The binder is a nanobody that covers a helix, a neighbouring strand and the adjoining loops on an Asp23/Gls24 family envelope stress response protein from Nonomuraea jabiensis. In the starting model, CDR2 and the framework just after it pair with the strand, while CDR3 lies across the start of the helix and the loop before it. All structures are models, and every gain, loss or tie in binding is computed rather than measured.

Target sequence: MAGLSGGLFGTVATYLPGRRLTGVSVNDRAVEIAIVATMERPLTETADEVRRAVTDLAGERRVNVRIDDIVEGP

Starting nanobody: QVQLVESGGGVVQTGDSLMLSCTVSGHISSDSITGWFRQTPRKQREFVAAISYDESITIYGNSVKGRFTVSRDNAKNMVYLRMNSLKPEDTAVYFCAVIRDRYLYRIRAENVDYWGQGTQVTVSS

Predicted starting complex, target first:
Amino acid sequence: MAGLSGGLFGTVATYLPGRRLTGVSVNDRAVEIAIVATMERPLTETADEVRRAVTDLAGERRVNVRIDDIVEGP
Amino acid sequence: QVQLVESGGGVVQTGDSLMLSCTVSGHISSDSITGWFRQTPRKQREFVAAISYDESITIYGNSVKGRFTVSRDNAKNMVYLRMNSLKPEDTAVYFCAVIRDRYLYRIRAENVDYWGQGTQVTVSS
Repeated sequence: MAGLSGGLFGTVATYLPGRRLTGVSVNDRAVEIAIVATMERPLTETADEVRRAVTDLAGERRVNVRIDDIVEGP
Repeated sequence: QVQLVESGGGVVQTGDSLMLSCTVSGHISSDSITGWFRQTPRKQREFVAAISYDESITIYGNSVKGRFTVSRDNAKNMVYLRMNSLKPEDTAVYFCAVIRDRYLYRIRAENVDYWGQGTQVTVSS
């Protein structure tokens, strides 16, 4: 994944206000959205919300979510 | 009843890559999460990485982000952990784990429903 693609990263960020986006990776088949977990919602619910928010941006690509877990408790 | 068998452990050098495999036998729900923990002597089991059944969600512990990749092949009932850029601090027994509850705010060892027996990974400096 390119670390400094501000255009793609910035575009995805507008679909995910309030999320800690750490990366975006795109190929012909999929978009992978990387976020940092918060303690506000269950991990898989957070991922599902991200997937729904960017579905239109992804077009025919699948949306996969990578969550970087924070080891510390709530 | 679910059984988990890890393989692929061994002794490697700092900077090497290694891939662990977990064979999953028995029925697990499509709502389950499967992944990896590791344990060093005198410490609690630490979460490493996990993946949802449909592969759309991956979760990584803070200590391994960017270096490890979890994946699965449901046709083969396999879950994998690719470990890149290994460090001596990664030396541990690695356990495959299944968690049936998807509604966790974080993944901890007490949430695990099924454990494998573990495979040793040793990273020499």

Residues are numbered sequentially along each chain, not by an antibody scheme. Replacements are always in the binder.

## Round 1: S56T/Y103N

With S56T/Y103N, computed binding goes up. In CDR2, T56 keeps the backbone hydrogen bond that serine makes with target V65. In CDR3, N103 only grazes target P42 and E45, as tyrosine does. Threonine generally favors strand conformations, but the unchanged contacts do not explain the gain. This pair enters the working design.

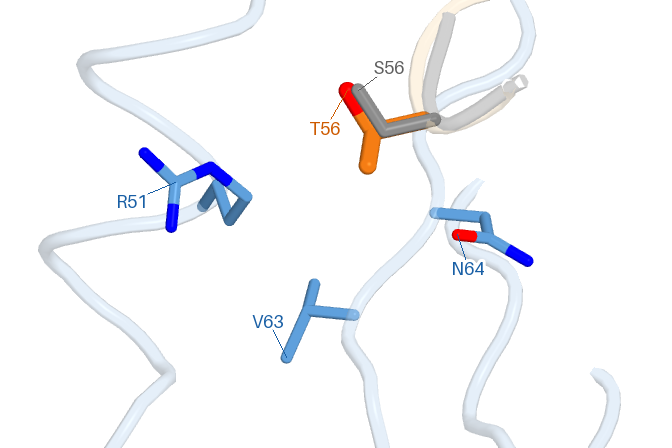
S56T near target R51, V63 and N64, with the old side chain gray, the new one orange and target residues blue. Here and below, any dashes link polar atoms that lie close in one sampled model; the text counts only contacts that most of the models share.

## Round 2: I57L/R106Y

I57L/R106Y scores above the working design. Isoleucine at 57 rests on T44 and A47 of the target helix; leucine keeps both and also reaches strand residues V65 and I67. Branching farther from the backbone may help it fill this largely nonpolar space. In CDR3, Y106 packs against target M39 as arginine does, while binder Y105 loses that contact. Binder T56 gains a backbone hydrogen bond with target R51. Both replacements are kept.

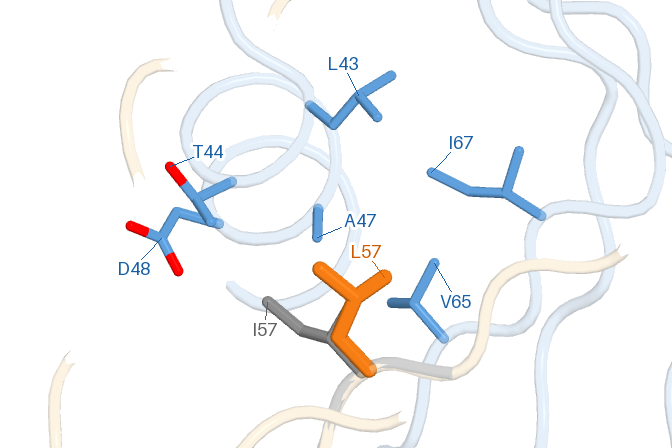
I57L beside target L43, T44, A47, D48, V65 and I67.

## Round 3: I59L/I107W

I59L/I107W is predicted to be severely damaging and is discarded. L59 in CDR2 adds target I70 to its contact with I67, and W107 in CDR3 stays on target L43. However, binder Y60 loses its backbone pairing with target I67, and binder T56 its backbone bond to target R51. The new shapes may displace the paired strand, a cost that a new bond from binder K65 to target D68 apparently cannot offset.

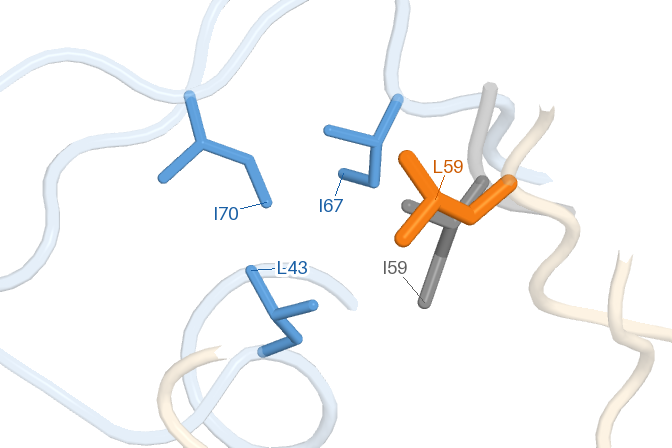
I59L with target L43, I67 and I70.

## Round 4: L57I/N103H

Computed binding goes down with L57I/N103H, so the working design stands. Restoring isoleucine gives up target V65 and I67, and binder T56 loses its hydrogen bonds with target R51. H103 sits more closely on target P42 than asparagine does. The result agrees with round 2 in suggesting that reach from 57 to the strand matters, although neither round isolates it.

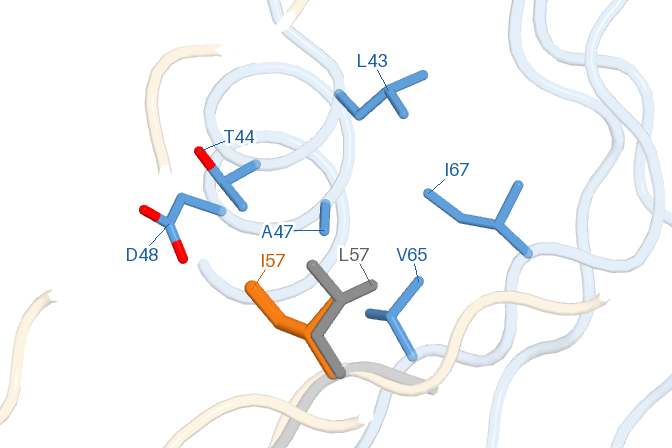
L57I among target L43, T44, A47, D48, V65 and I67.

## Round 5: N103M/Y105Q

N103M/Y105Q scores far below the working design and is dropped. M103 merely brushes target P42, T44 and E45. In CDR3, the ring of Y105 covers target loop residues E40, R41 and P42, whereas glutamine keeps only R41 and P42. Binder I107 also leaves target L43, though binder I59 now meets it. Thinner coverage of the loop may contribute to the loss.

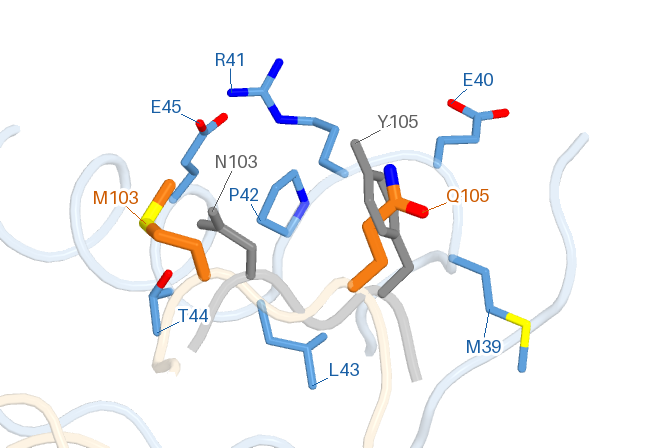
Y105Q and N103M along target residues M39 to E45.

## Round 6: Y105R/I107P

Y105R/I107P is predicted to be advantageous. R105 packs on target M39, R41 and P42 and, unlike tyrosine, hydrogen bonds to the backbone of M39 and E40. Arginine suits an exposed loop because its long stem can pack while its tip donates to carbonyls. P107 preserves the contact with target L43 and may stiffen CDR3. Binder I59 gains target L43 and binder Y106 gains target I70, while binder L57 leaves target T44. The working design takes both replacements.

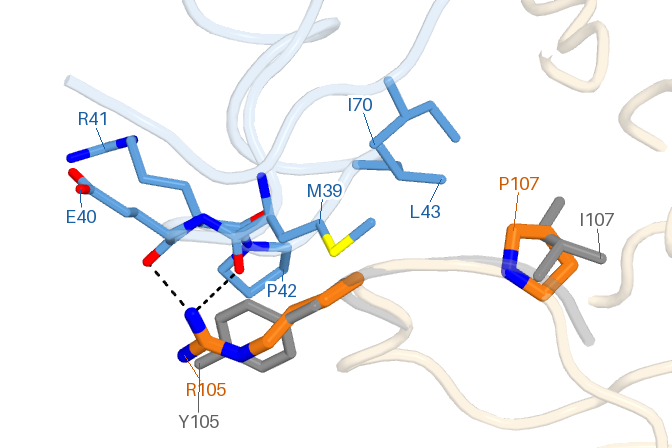
Y105R and I107P near target M39 to L43 and I70.

## Round 7: I59P/N103S

I59P/N103S is inferior by the score and is not retained. P59 still contacts target L43 and I67, and S103 remains marginal to target P42. Binder L57, however, moves from target A47 and V65 toward L43 and T44. Proline fits poorly in most strands and may distort CDR2 enough to shift this leucine.

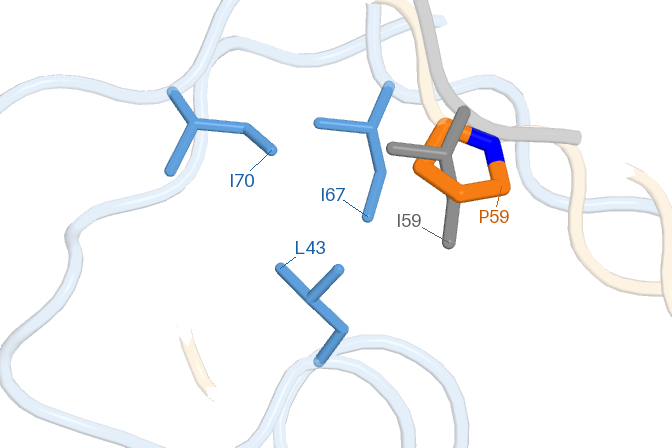
I59P next to target L43, I67 and I70.

## Round 8: I59K/N103L

Computed binding falls sharply with I59K/N103L, and the pair is rejected. No reliable binding arrangement emerges, so new contacts cannot be assigned. I59 normally lies against target L43 and I67, while N103 hardly meets the target. A charge on that hydrophobic patch is a plausible cause.

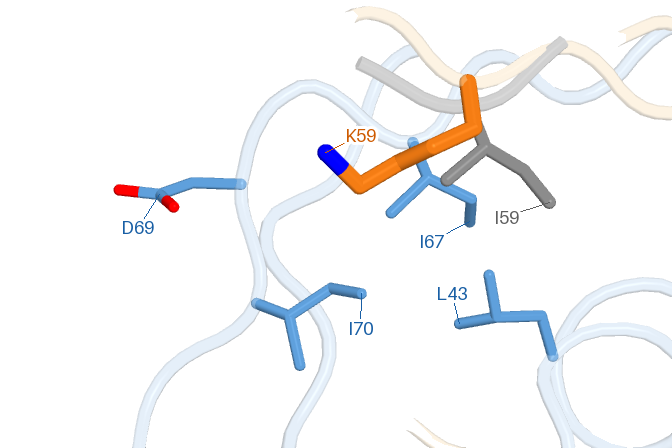
I59K with target L43, I67, D69 and I70.

## Round 9: E55N/L57M

E55N/L57M is predicted to be tolerated, with no clear gain, and the working design is unchanged. CDR2 position 55 only skims target N64 with either residue. M57 keeps target A47 and I67 and trades V65 for L43 and T44. A flexible nonpolar chain thus appears able to bridge helix and strand much as leucine does.

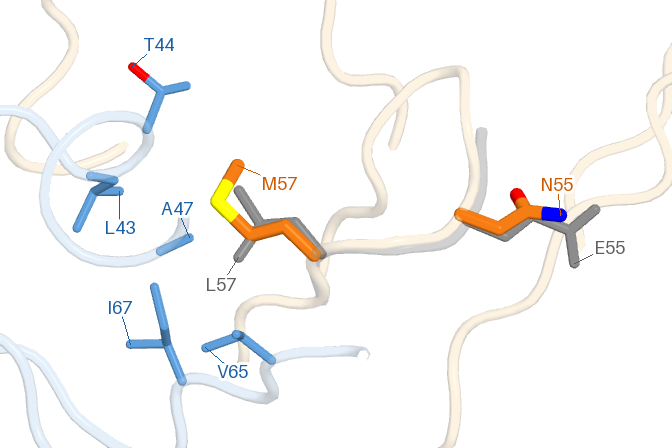
L57M and E55N, with target L43, T44, A47, V65 and I67.

## Round 10: T56A/R108S

T56A/R108S scores level with the working design and is not adopted. A56 loses the hydrogen bonds with target R51 but keeps the backbone pairing with target V65. In CDR3, S108 gives up arginine's faint contact with target M39. Unless the two effects cancel, neither the R51 bonds nor the side chain at 108 contributes much.

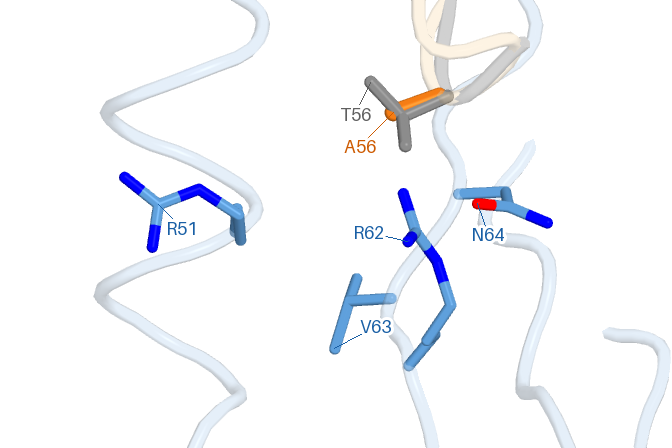
T56A near target R51, R62, V63 and N64.

## Round 11: L57W/L104R

L57W/L104R is far inferior by the score and is set aside. The model yields no dependable placement of the binder. Tryptophan may be too large for the space that L57 fills among target A47, V65 and I67. Arginine in CDR3 could also disturb the backbone bond between binder L104 and target L43.

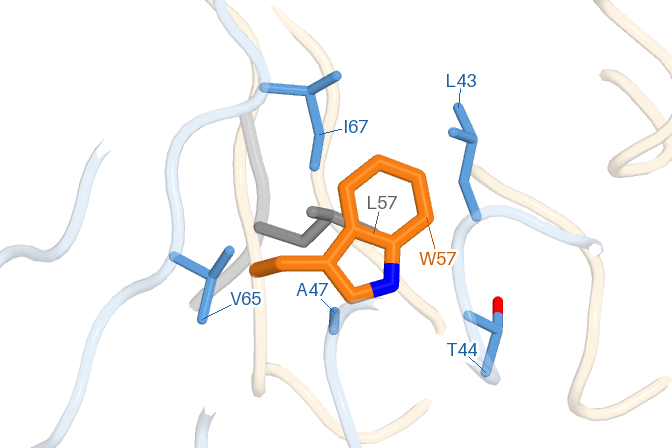
L57W with target L43, T44, A47, V65 and I67.

## Round 12: T58I/I59M

Computed binding drops with T58I/I59M, and neither is kept. I58 in CDR2 preserves the backbone bonds to target V65 and I67 and adds packing on R66. M59 holds target L43 but loses I67, and binder K65 leaves target D68. These losses may outweigh the added contact.

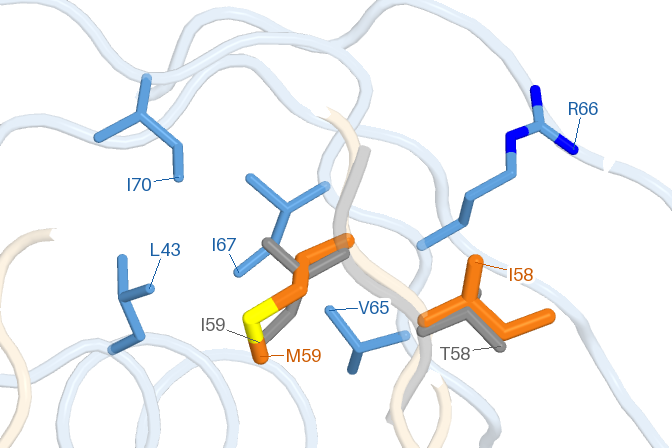
T58I and I59M beside target L43, V65, R66, I67 and I70.

## Round 13: L57Q/N103F

L57Q/N103F scores well below the working design, which remains in place. The complex cannot be modelled with confidence. Glutamine puts a polar amide where leucine meets target A47, V65 and I67, which is probably unfavorable. F103 replaces a residue with little target contact, but its share is unresolved.

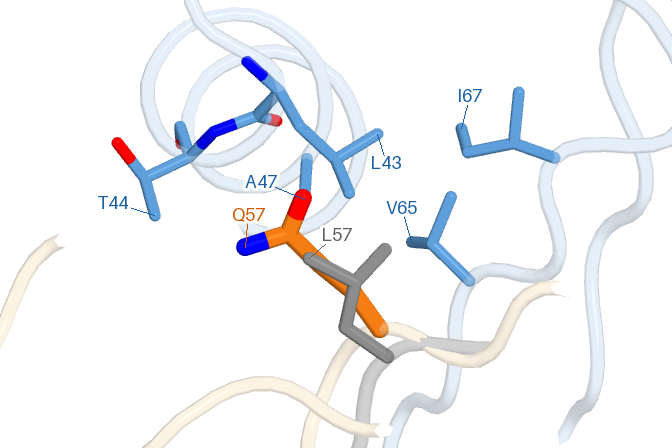
L57Q with target L43, T44, A47, V65 and I67.

## Round 14: T56L/I59K

T56L/I59K is predicted to be highly damaging and is rejected. L56 swaps hydrogen bonds with target R51 for packing on A47, D48 and R51. K59 loses target L43 and scarcely reaches I67 and I70. Binder Y60 loses its backbone bond to target I67, as does binder R102 to target T44. New salt bridges, from binder D54 and E55 to target R51 and R62 respectively, do not compensate. As in round 8, lysine seems ill suited to the hydrophobic patch.

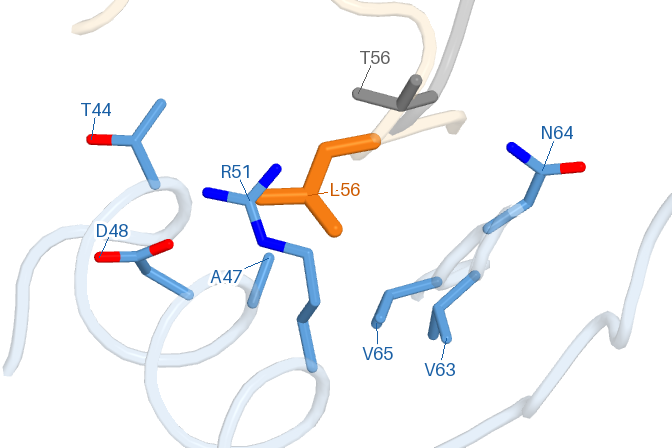
T56L near target T44, A47, D48, R51, V63, N64 and V65.

## Round 15: T56Q/I59H

With T56Q/I59H, computed binding goes down, and the pair is left out. Q56 packs on target R51 instead of bonding to it, and hydrogen bonds to the backbone of V63. H59 bonds to the target I67 backbone and packs on I67 and I70, but leaves L43. Binder Y60 again loses its pairing with target I67, suggesting that the new polar contacts are a poor exchange.

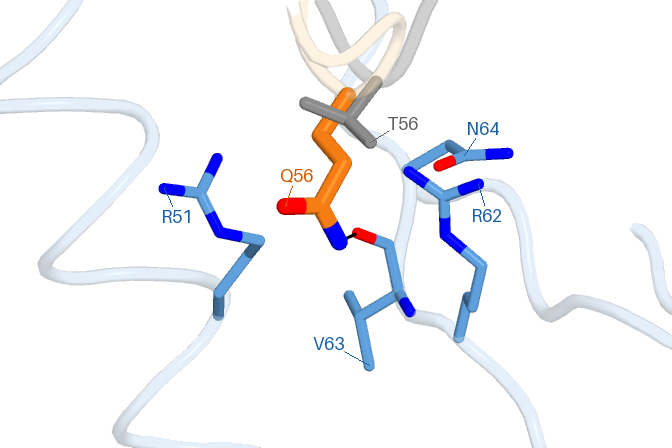
T56Q with target R51, R62, V63 and N64.

## Round 16: T56S/N103Y

T56S/N103Y leaves computed binding essentially unchanged and is not carried forward. S56 makes the same hydrogen bonds as threonine with target R51 and V65, and Y103 only grazes target P42. This pair reverses round 1, so that earlier benefit appears to depend on context; the contacts do not show why.

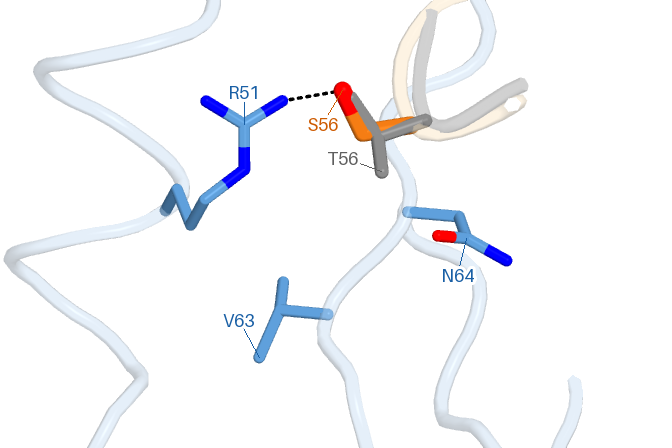
T56S beside target R51, V63 and N64.

## Final design and target preferences

The best design overall is that of round 6. It carries S56T/I57L/Y103N/Y105R/R106Y/I107P, has a confidently modelled interface and scores far above the start.

Final nanobody: QVQLVESGGGVVQTGDSLMLSCTVSGHISSDSITGWFRQTPRKQREFVAAISYDETLTIYGNSVKGRFTVSRDNAKNMVYLRMNSLKPEDTAVYFCAVIRDRNLRYPRAENVDYWGQGTQVTVSS

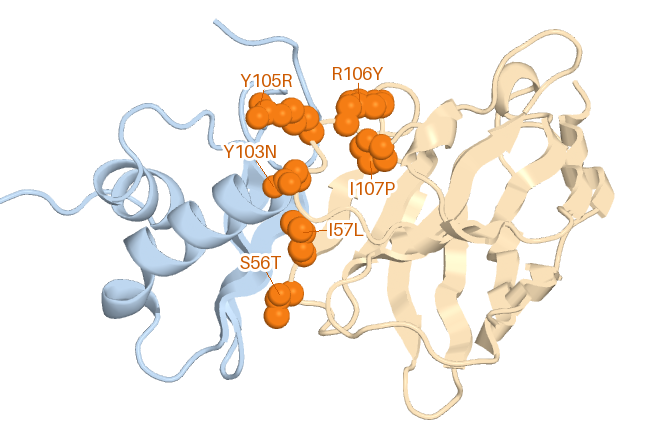
The final complex, with the target pale blue, the binder pale orange and side chains that differ from the start as orange spheres.

The predictions favor a binder that preserves backbone pairing from positions 56, 58 and 60 to target V65 and I67, and from 102 and 104 to target T44 and L43. Between helix and strand, they favor medium-sized nonpolar side chains: leucine or methionine at 57 and isoleucine at 59. Over the target's M39 to P42 loop, they favor a long hydrogen bond donor, arginine, at 105, together with tyrosine at 106 on target M39 and I70 and proline at 107 on target L43. Position 56 accepts small residues, and 55 and 108 appear permissive. Position 103 makes little contact and shows no clear preference.

Because replacements come in pairs, these individual preferences remain inferences. The predictions argue against tryptophan or glutamine at 57, charge or proline at 59, where every departure from isoleucine accompanies a loss, and added contacts that come at the expense of strand pairing.